The target is the Gsl0810 protein from Gloeobacter.

Target sequence: MKVLWRRSAIEDLDVAREYLQSRNPAAARRVIDRIEEATRRLAVMPYLGKTGHVEETRELVVPRTPYRLIYRIVDERLEIISVIHSAREMPEDQA

Starting minibinder sequence: MSLKEMIREYIREILSDEIAALIDDALIERVVEALEKRFPNGYENASEDEVYDSIGDLLFFVLVQLQKNGDADKGIAKFLAKVNQ

Predicted complex (target, then binder):
Amino acid sequence: MKVLWRRSAIEDLDVAREYLQSRNPAAARRVIDRIEEATRRLAVMPYLGKTGHVEETRELVVPRTPYRLIYRIVDERLEIISVIHSAREMPEDQA
Amino acid sequence: MSLKEMIREYIREILSDEIAALIDDALIERVVEALEKRFPNGYENASEDEVYDSIGDLLFFVLVQLQKNGDADKGIAKFLAKVNQ
Repeated sequence: MKVLWRRSAIEDLDVAREYLQSRNPAAARRVIDRIEEATRRLAVMPYLGKTGHVEETRELVVPRTPYRLIYRIVDERLEIISVIHSAREMPEDQA
Repeated sequence: MSLKEMIREYIREILSDEIAALIDDALIERVVEALEKRFPNGYENASEDEVYDSIGDLLFFVLVQLQKNGDADKGIAKFLAKVNQ
């Protein structure tokens, strides 16, 4: 399935990358690699992630990171909507 | 926590309901056996993160083959072949 990144998700990824690189460049590389692998798995199995709080969205925890992907399946394409850091999330969904 | 309990927790917390429905108790038993081969010195000596990562990887290989051809054992074999590379 073709993967499309919404501008908001690209910005989220850039913010995450910059934050991690300033603190620990090796951790930044590992986290980015894991996000990319999670995206590749969703391209193979789009329904892997749980249904999200917003209708028609799904969420997948990125293994061994504090991040999750918010995405949807539209017109046989997978759209990555956000990359959310769990430690900065309120109990109520902010997506 | 036992390996079986960790697998059930992963399925409950990470996987969507429709994907989780593909995984019955008999398959969980086979996943346990495969993970024991992955951790020959005991999974209790590995970090919890390493065990959960292996659960996720193995289940992904299994689920892909289940959807493709209904053959969970092929998925297990592909996982074990990868970890022996």

Every structure and every effect on binding described here is a computed prediction, and nothing has been measured.

In the first round the binder is changed by Q67M, and what follows is a large predicted loss of binding. The original glutamine, on helix 4, rests against the target's M45. With methionine there, the binder cannot be placed on the target with any confidence, so there are no new contacts to explain the loss. The starting sequence remains the working design.

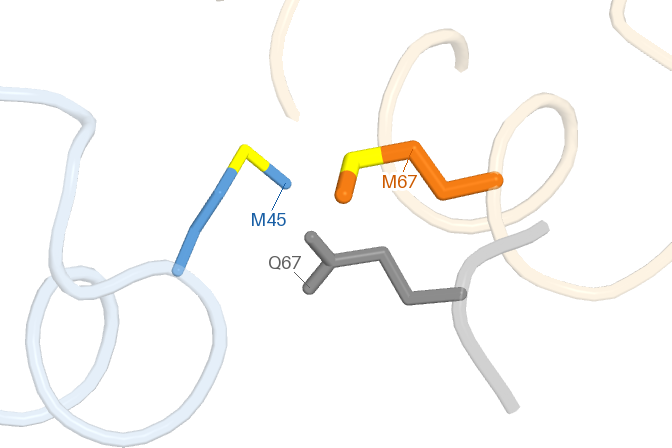
The binder's Q67M substitution is shown beside target M45, with the old side chain in gray, the new one in orange and the target in blue. These views use one predicted model apiece and draw its polar contacts as dashes; the text follows the consensus of the predictions, so the two can differ.

It seems that E13R, placed in the working design, is of little consequence for predicted binding. This helix 1 glutamate only grazes the target's K50, and arginine does the same. Reversing a charge near a lysine could matter, but the two are probably too loosely associated here. The working design keeps E13.

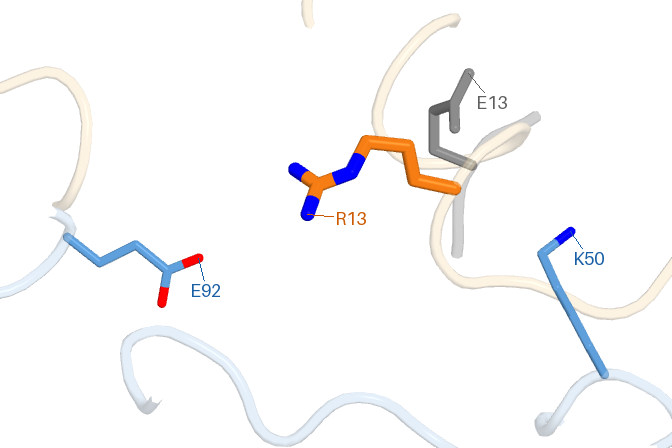
E13R on the binder is shown with target K50 and E92.

For the D57Y variant, the modelled interface binds worse. D57, on binder helix 4, forms a salt bridge with the target's R41, whereas tyrosine only brushes that arginine. The likely cost is giving up a charge pair for a ring that finds little to lie against, and the aspartate stays.

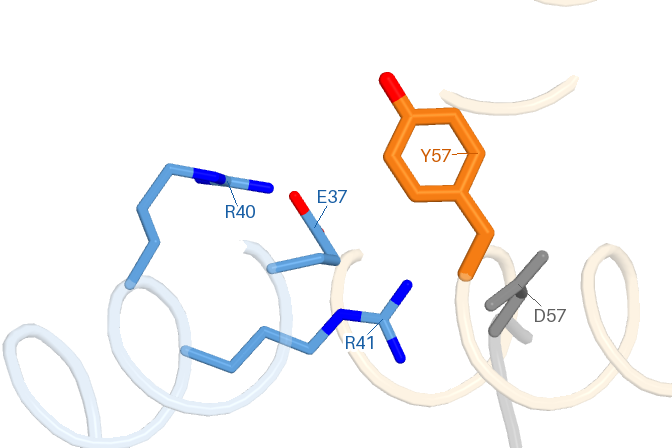
The binder's D57Y is shown with target E37, R40 and R41.

The predicted grip of the L63F variant loosens sharply. Leucine at this helix 4 position sits against the target's M45, and so does phenylalanine, so the contacts alone do not account for the drop. The larger, stiffer ring may fit the available space poorly. L63 is retained.

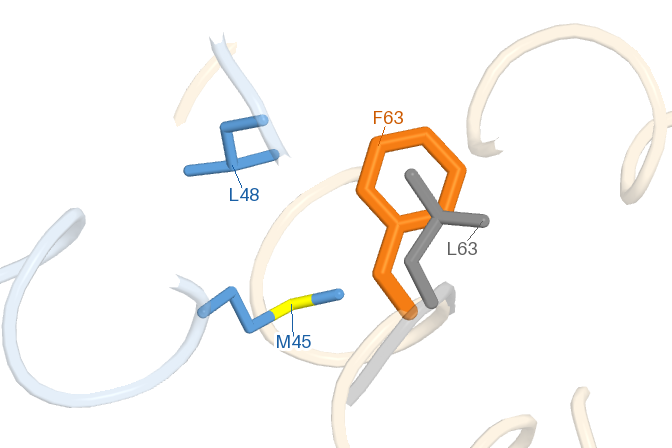
L63F on the binder appears beside target M45 and L48.

Should E18I be adopted, the target is expected to be held far more weakly. E18, on binder helix 2, makes a salt bridge with the target's R58, which isoleucine cannot do. Losing that pair is a plausible cause, though the variant has no reliable bound arrangement in which to check the idea. The glutamate stays.

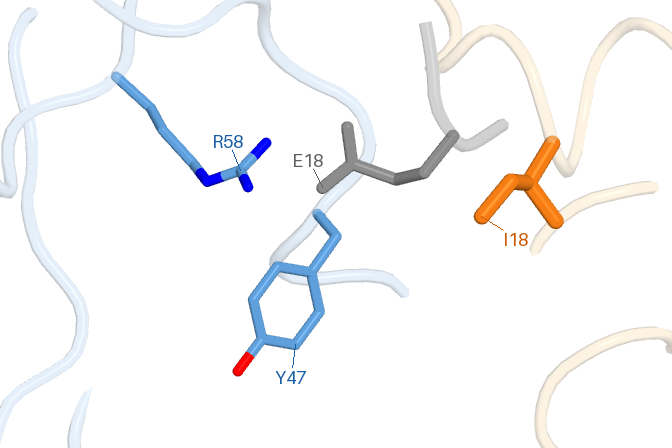
The E18I variant is laid onto the earlier design's pose, with target Y47 and R58 drawn.

The predicted effect of L15N+F60T on affinity is detrimental. In the binder's loop after helix 1, L15 lies against target L48 and makes a backbone hydrogen bond to K50, while asparagine merely skims K50 and V61. On helix 4, F60 covers target R41, V44 and M45, which threonine hardly reaches.

The binder also shifts. Its Y10 picks up target R41 and P63, and its E13 hydrogen bonds to the backbone of target R64, but its R12, I14 and S16 lose their respective contacts with K50, V61 and Y47. Removing two hydrophobic side chains probably unseats it, though their shares cannot be separated. Neither substitution is kept.

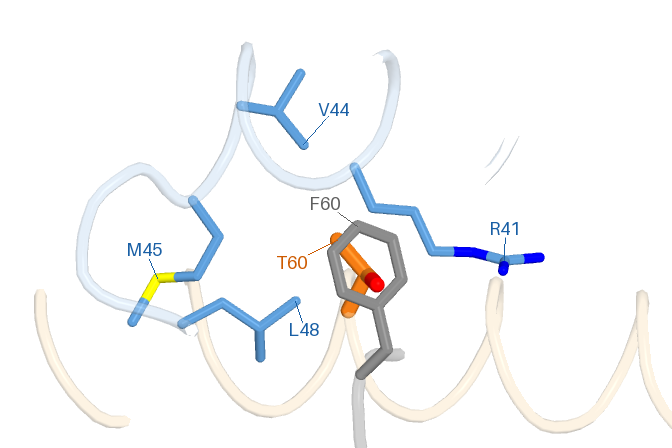
The binder's F60T is shown with target R41, V44, M45 and L48.

Next the binder is changed by I14A+E18S, and predicted binding is severely impaired. I14, on helix 1, leans on the target's V61, whereas alanine has only glancing contact with target L48 and L60. Serine at 18 gives up the salt bridge to target R58 and finds no lasting partner. Binder L15 also loses its backbone hydrogen bond to K50, and a new bridge from binder D49 to target R64 evidently does not compensate. Either substitution could be responsible, and both are dropped.

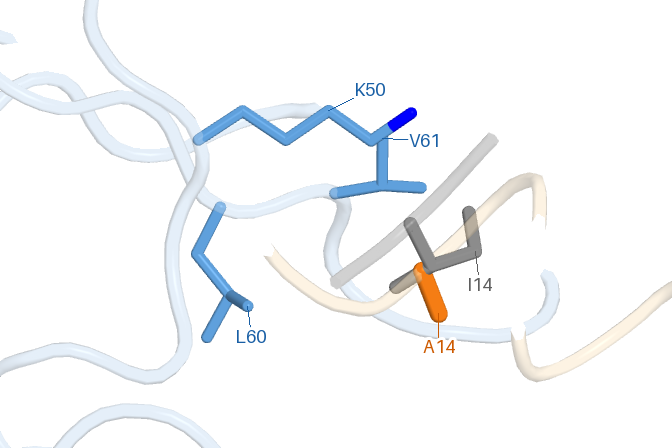
I14A on the binder is shown with target K50, L60 and V61.

Placed in the working design, E18Y+L63V appears unfavorable to predicted binding. Tyrosine trades the salt bridge with target R58 for a light touch on Y47, while valine at 63 still meets target M45. All three variants that remove E18 have now fared worse, which suggests that the charge pair matters, although the valine may contribute here. The pair is set aside.

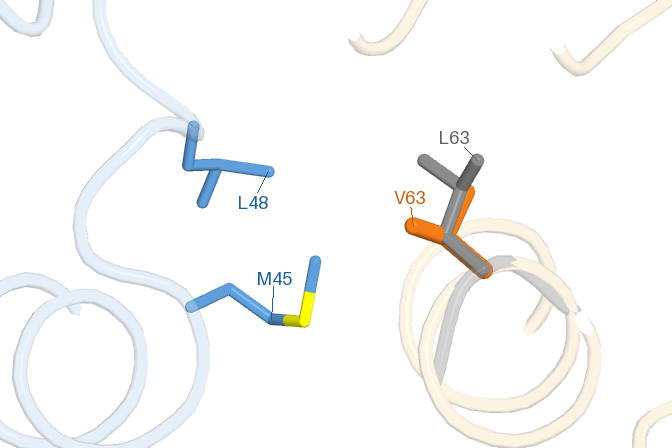
The binder's L63V appears with target M45 and L48.

With F60L, the interface is computed to bind worse. Leucine keeps the phenylalanine's contacts with target R41 and M45 but no longer rests on V44. Elsewhere, binder D53 stops packing against target R64, and binder D57 comes close to the like charge of target E37. The thinner coverage and these nearby changes may together explain the loss in this setting. F60 stays.

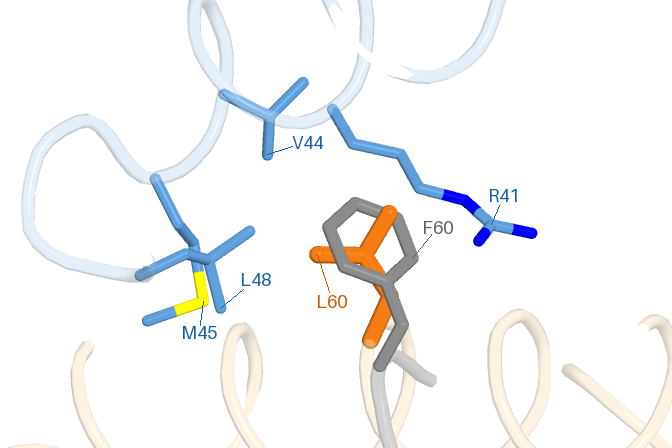
F60L on the binder is drawn with target R41, V44, M45 and L48.

The modelled grip of the I14V variant tightens. Isoleucine presses on the target's V61, while valine, one carbon smaller, sits lightly among target L48, K50, L60 and V61. Those contacts offer no obvious reason for a gain, though a compact branched side chain may settle more comfortably here while remaining hydrophobic. I14V enters the working design.

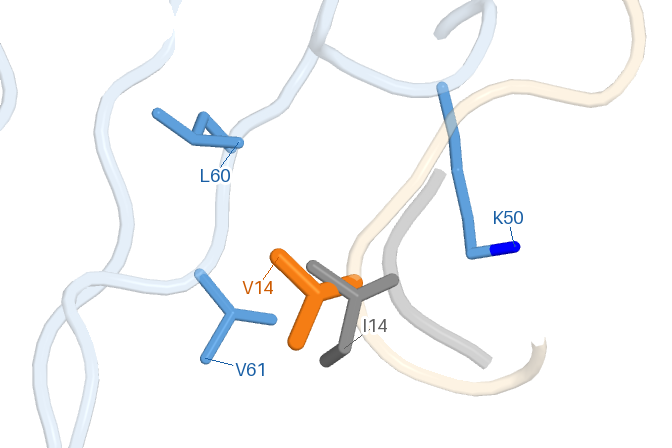
The binder's I14V is shown beside target K50, L60 and V61.

Should E13K be adopted, the prediction is that the target will be held more weakly. The binder's glutamate now grazes target K50 and V61, and lysine grazes K50 alone. Repulsion between the lysines is tempting as an explanation, but arginine carried the same charge at no clear cost before I14V, so the cause remains uncertain. E13 is kept.

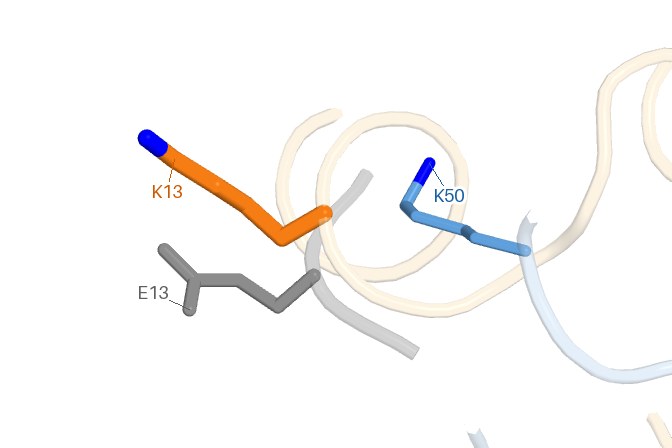
E13K on the binder is shown with target K50.

No real effect on affinity is expected from F60L when it is tried on the design carrying V14. Here the binder's phenylalanine contacts target R41, V44, M45 and L48, and leucine holds on to all but L48. Binder V14 also settles against target L60, binder D49 bridges to R34, and binder D53 gains a backbone hydrogen bond to R41. Keeping V44 and adding these contacts may be why the same substitution costs less than before. The working design retains F60.

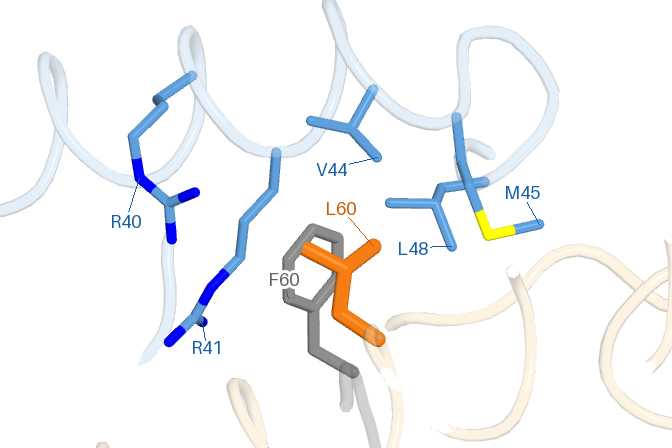
The binder's F60L is shown among target R40, R41, V44, M45 and L48.

The binder is then changed by V14S, and a large predicted impairment follows. Serine makes the same light contacts as valine with target L48, K50, L60 and V61, while binder F60 loses touch with L48. Since the neighbors of position 14 are unchanged, chemistry is the likelier explanation: a hydroxyl is costly to take out of water and place among mostly nonpolar groups. V14 stays.

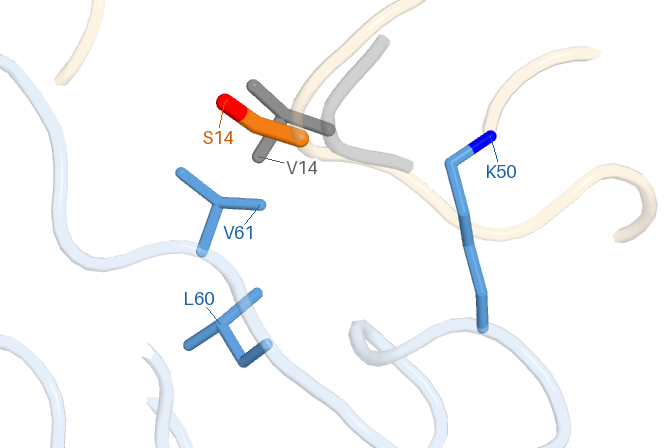
V14S on the binder appears with target K50, L60 and V61.

It seems that I19L+V64I is unfavorable to modelled binding. On binder helix 2, position 19 keeps target L48 but exchanges Y47 for M45. On helix 4, isoleucine at 64 adds target V44 to the valine's contact with M45. Meanwhile binder Y52 comes away from target R64, and binder Q67 from M45. Crowding around that methionine is one possible reading, but neither substitution can be blamed alone, and neither is carried forward.

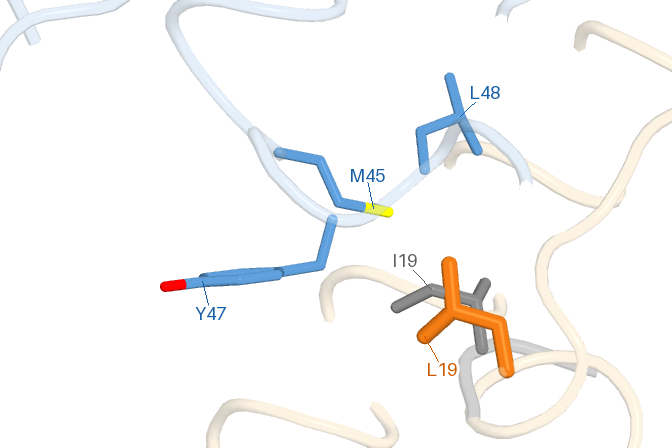
The binder's I19L is drawn with target M45, Y47 and L48.

For the R12D+L15P variant, the interface is predicted to bind better. Binder positions 12, in helix 1, and 15, in the following loop, make backbone hydrogen bonds to target K50 both before and after. Elsewhere, binder I19 gains target M45 and binder D49 bridges to R34. Against that, the binder's F60 and Q67 lose L48 and M45 respectively, and its D57 approaches the acidic E37.

Proline may stiffen the loop in a useful shape, and aspartate may suit the neighborhood of a lysine better than arginine does. This round cannot tell those ideas apart, and both substitutions join the working design.

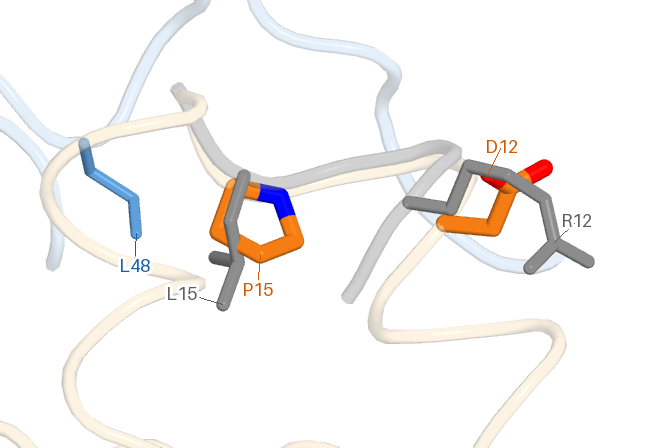
R12D+L15P on the binder is shown with target L48.

The computed grip of the G56E variant tightens. Glycine, on binder helix 4, has no side chain and only a marginal contact with target R41. Glutamate reaches out to lie against target P63 and form a salt bridge with R64. Binder D53 switches its bridge from R34 to R64, binder V64 gains V44, and binder Y10 leaves P63. An acid long enough to supply both packing and a charge pair seems well suited to this spot, and G56E is carried forward.

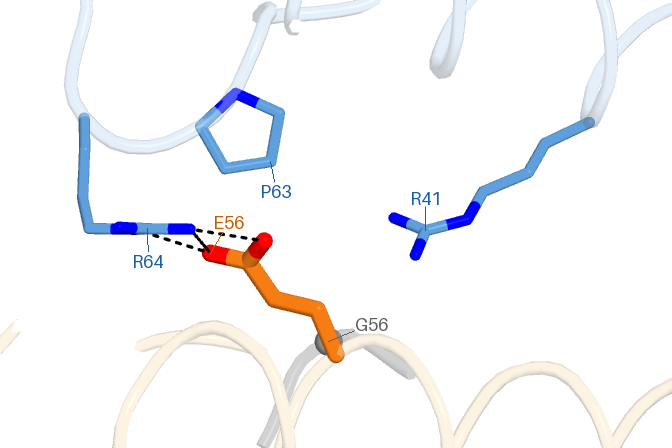
The binder's G56E is shown with target R41, P63 and R64.

If E56V is adopted, the target should be held more weakly, according to the prediction. Valine still rests on target P63 but cannot pair with R64, and binder D53 loses its bridge to that arginine too. Binder E13 also leaves V61. New contacts from the binder's Y10, V14 and E48 to target P63, L60 and R64, respectively, do not make up the difference. This points to the charge as an important part of what E56 supplies, and it stays.

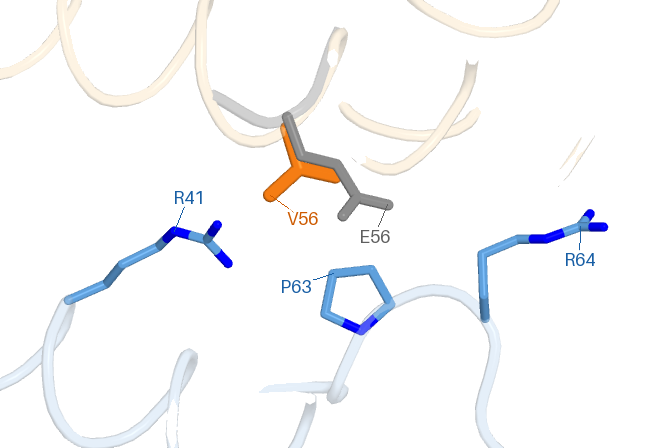
E56V on the binder appears beside target R41, P63 and R64.

The expected effect of D12E+F60W on affinity is detrimental. Glutamate at 12 preserves the backbone hydrogen bond to target K50, and tryptophan covers target R41, V44 and M45 just as phenylalanine does. Binder D57 moves away from the like charge of E37, but binder V64 loses target V44. The bulkier ring might be nudging helix 4, although the contacts explain little and the two substitutions are not separated. Both are discarded.

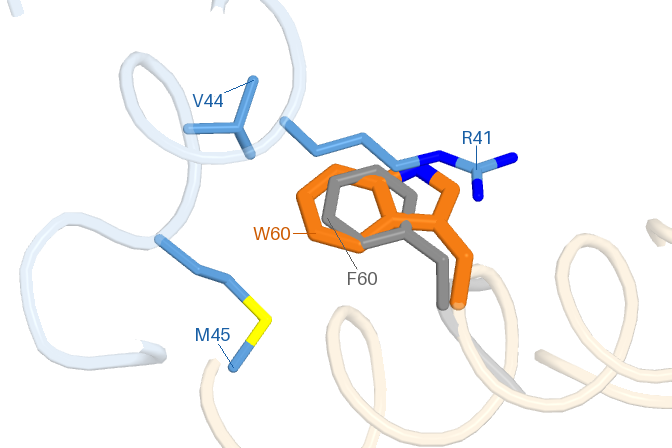
The binder's F60W is drawn with target R41, V44 and M45.

The binder is changed by I19L alone, with essentially no net effect on predicted binding. Either isomer lies against target M45 and L48. Binder D17 gains a salt bridge to target K50 and binder F60 regains L48, while binder S16 loses its hydrogen bond to the Y47 backbone and binder V64 loses V44. The exchanges appear to cancel, and I19 is retained.

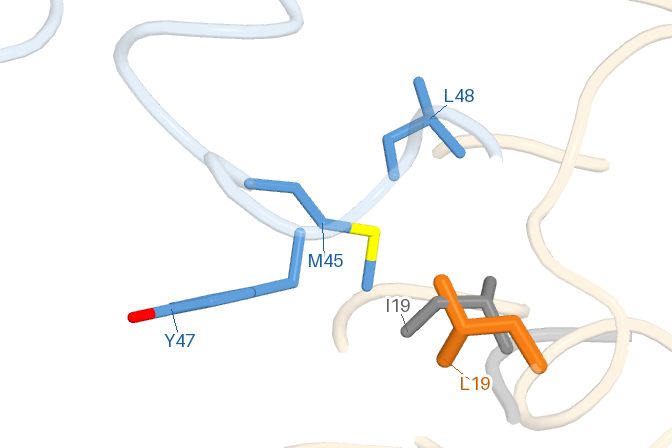
I19L on the binder is shown beside target M45, Y47 and L48.

The best design overall is therefore the working design carrying R12D+I14V+L15P+G56E. It is predicted to bind far better than the starting sequence, and its interface is modelled with confidence.

Final minibinder sequence: MSLKEMIREYIDEVPSDEIAALIDDALIERVVEALEKRFPNGYENASEDEVYDSIEDLLFFVLVQLQKNGDADKGIAKFLAKVNQ

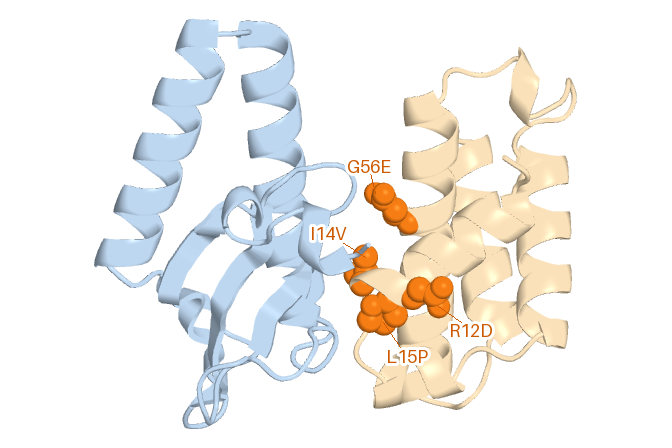
The whole final complex is shown with the target in pale blue, the binder in pale orange and the side chains that differ from the start as orange spheres.

What the predictions favor against this target is a closely fitted hydrophobic center flanked by acids that meet its arginines. The binder's I19, F60, L63 and V64 gather around target M45, extending to V44 and L48. Phenylalanine is the most dependable choice at 60, with leucine matching it in only one of two settings. Position 19 accepts isoleucine or leucine, while 63 prefers leucine to phenylalanine. Around this center, binder E18 pairs with target R58, D57 with R41, D49 with R34 and R64, and both D53 and E56 with R64.

The binder's helix 1 and the following loop hold the target's Y47 to K50 stretch through hydrogen bonds involving the backbone, made by D12, P15 and S16. The predictions favor aspartate at 12 and proline at 15 as a pair, and a compact hydrophobic valine at 14. They argue against serine at 14, lysine at 13, methionine in place of Q67, extra bulk around target M45, and exchanging the acids at 18, 56 or 57 for uncharged side chains.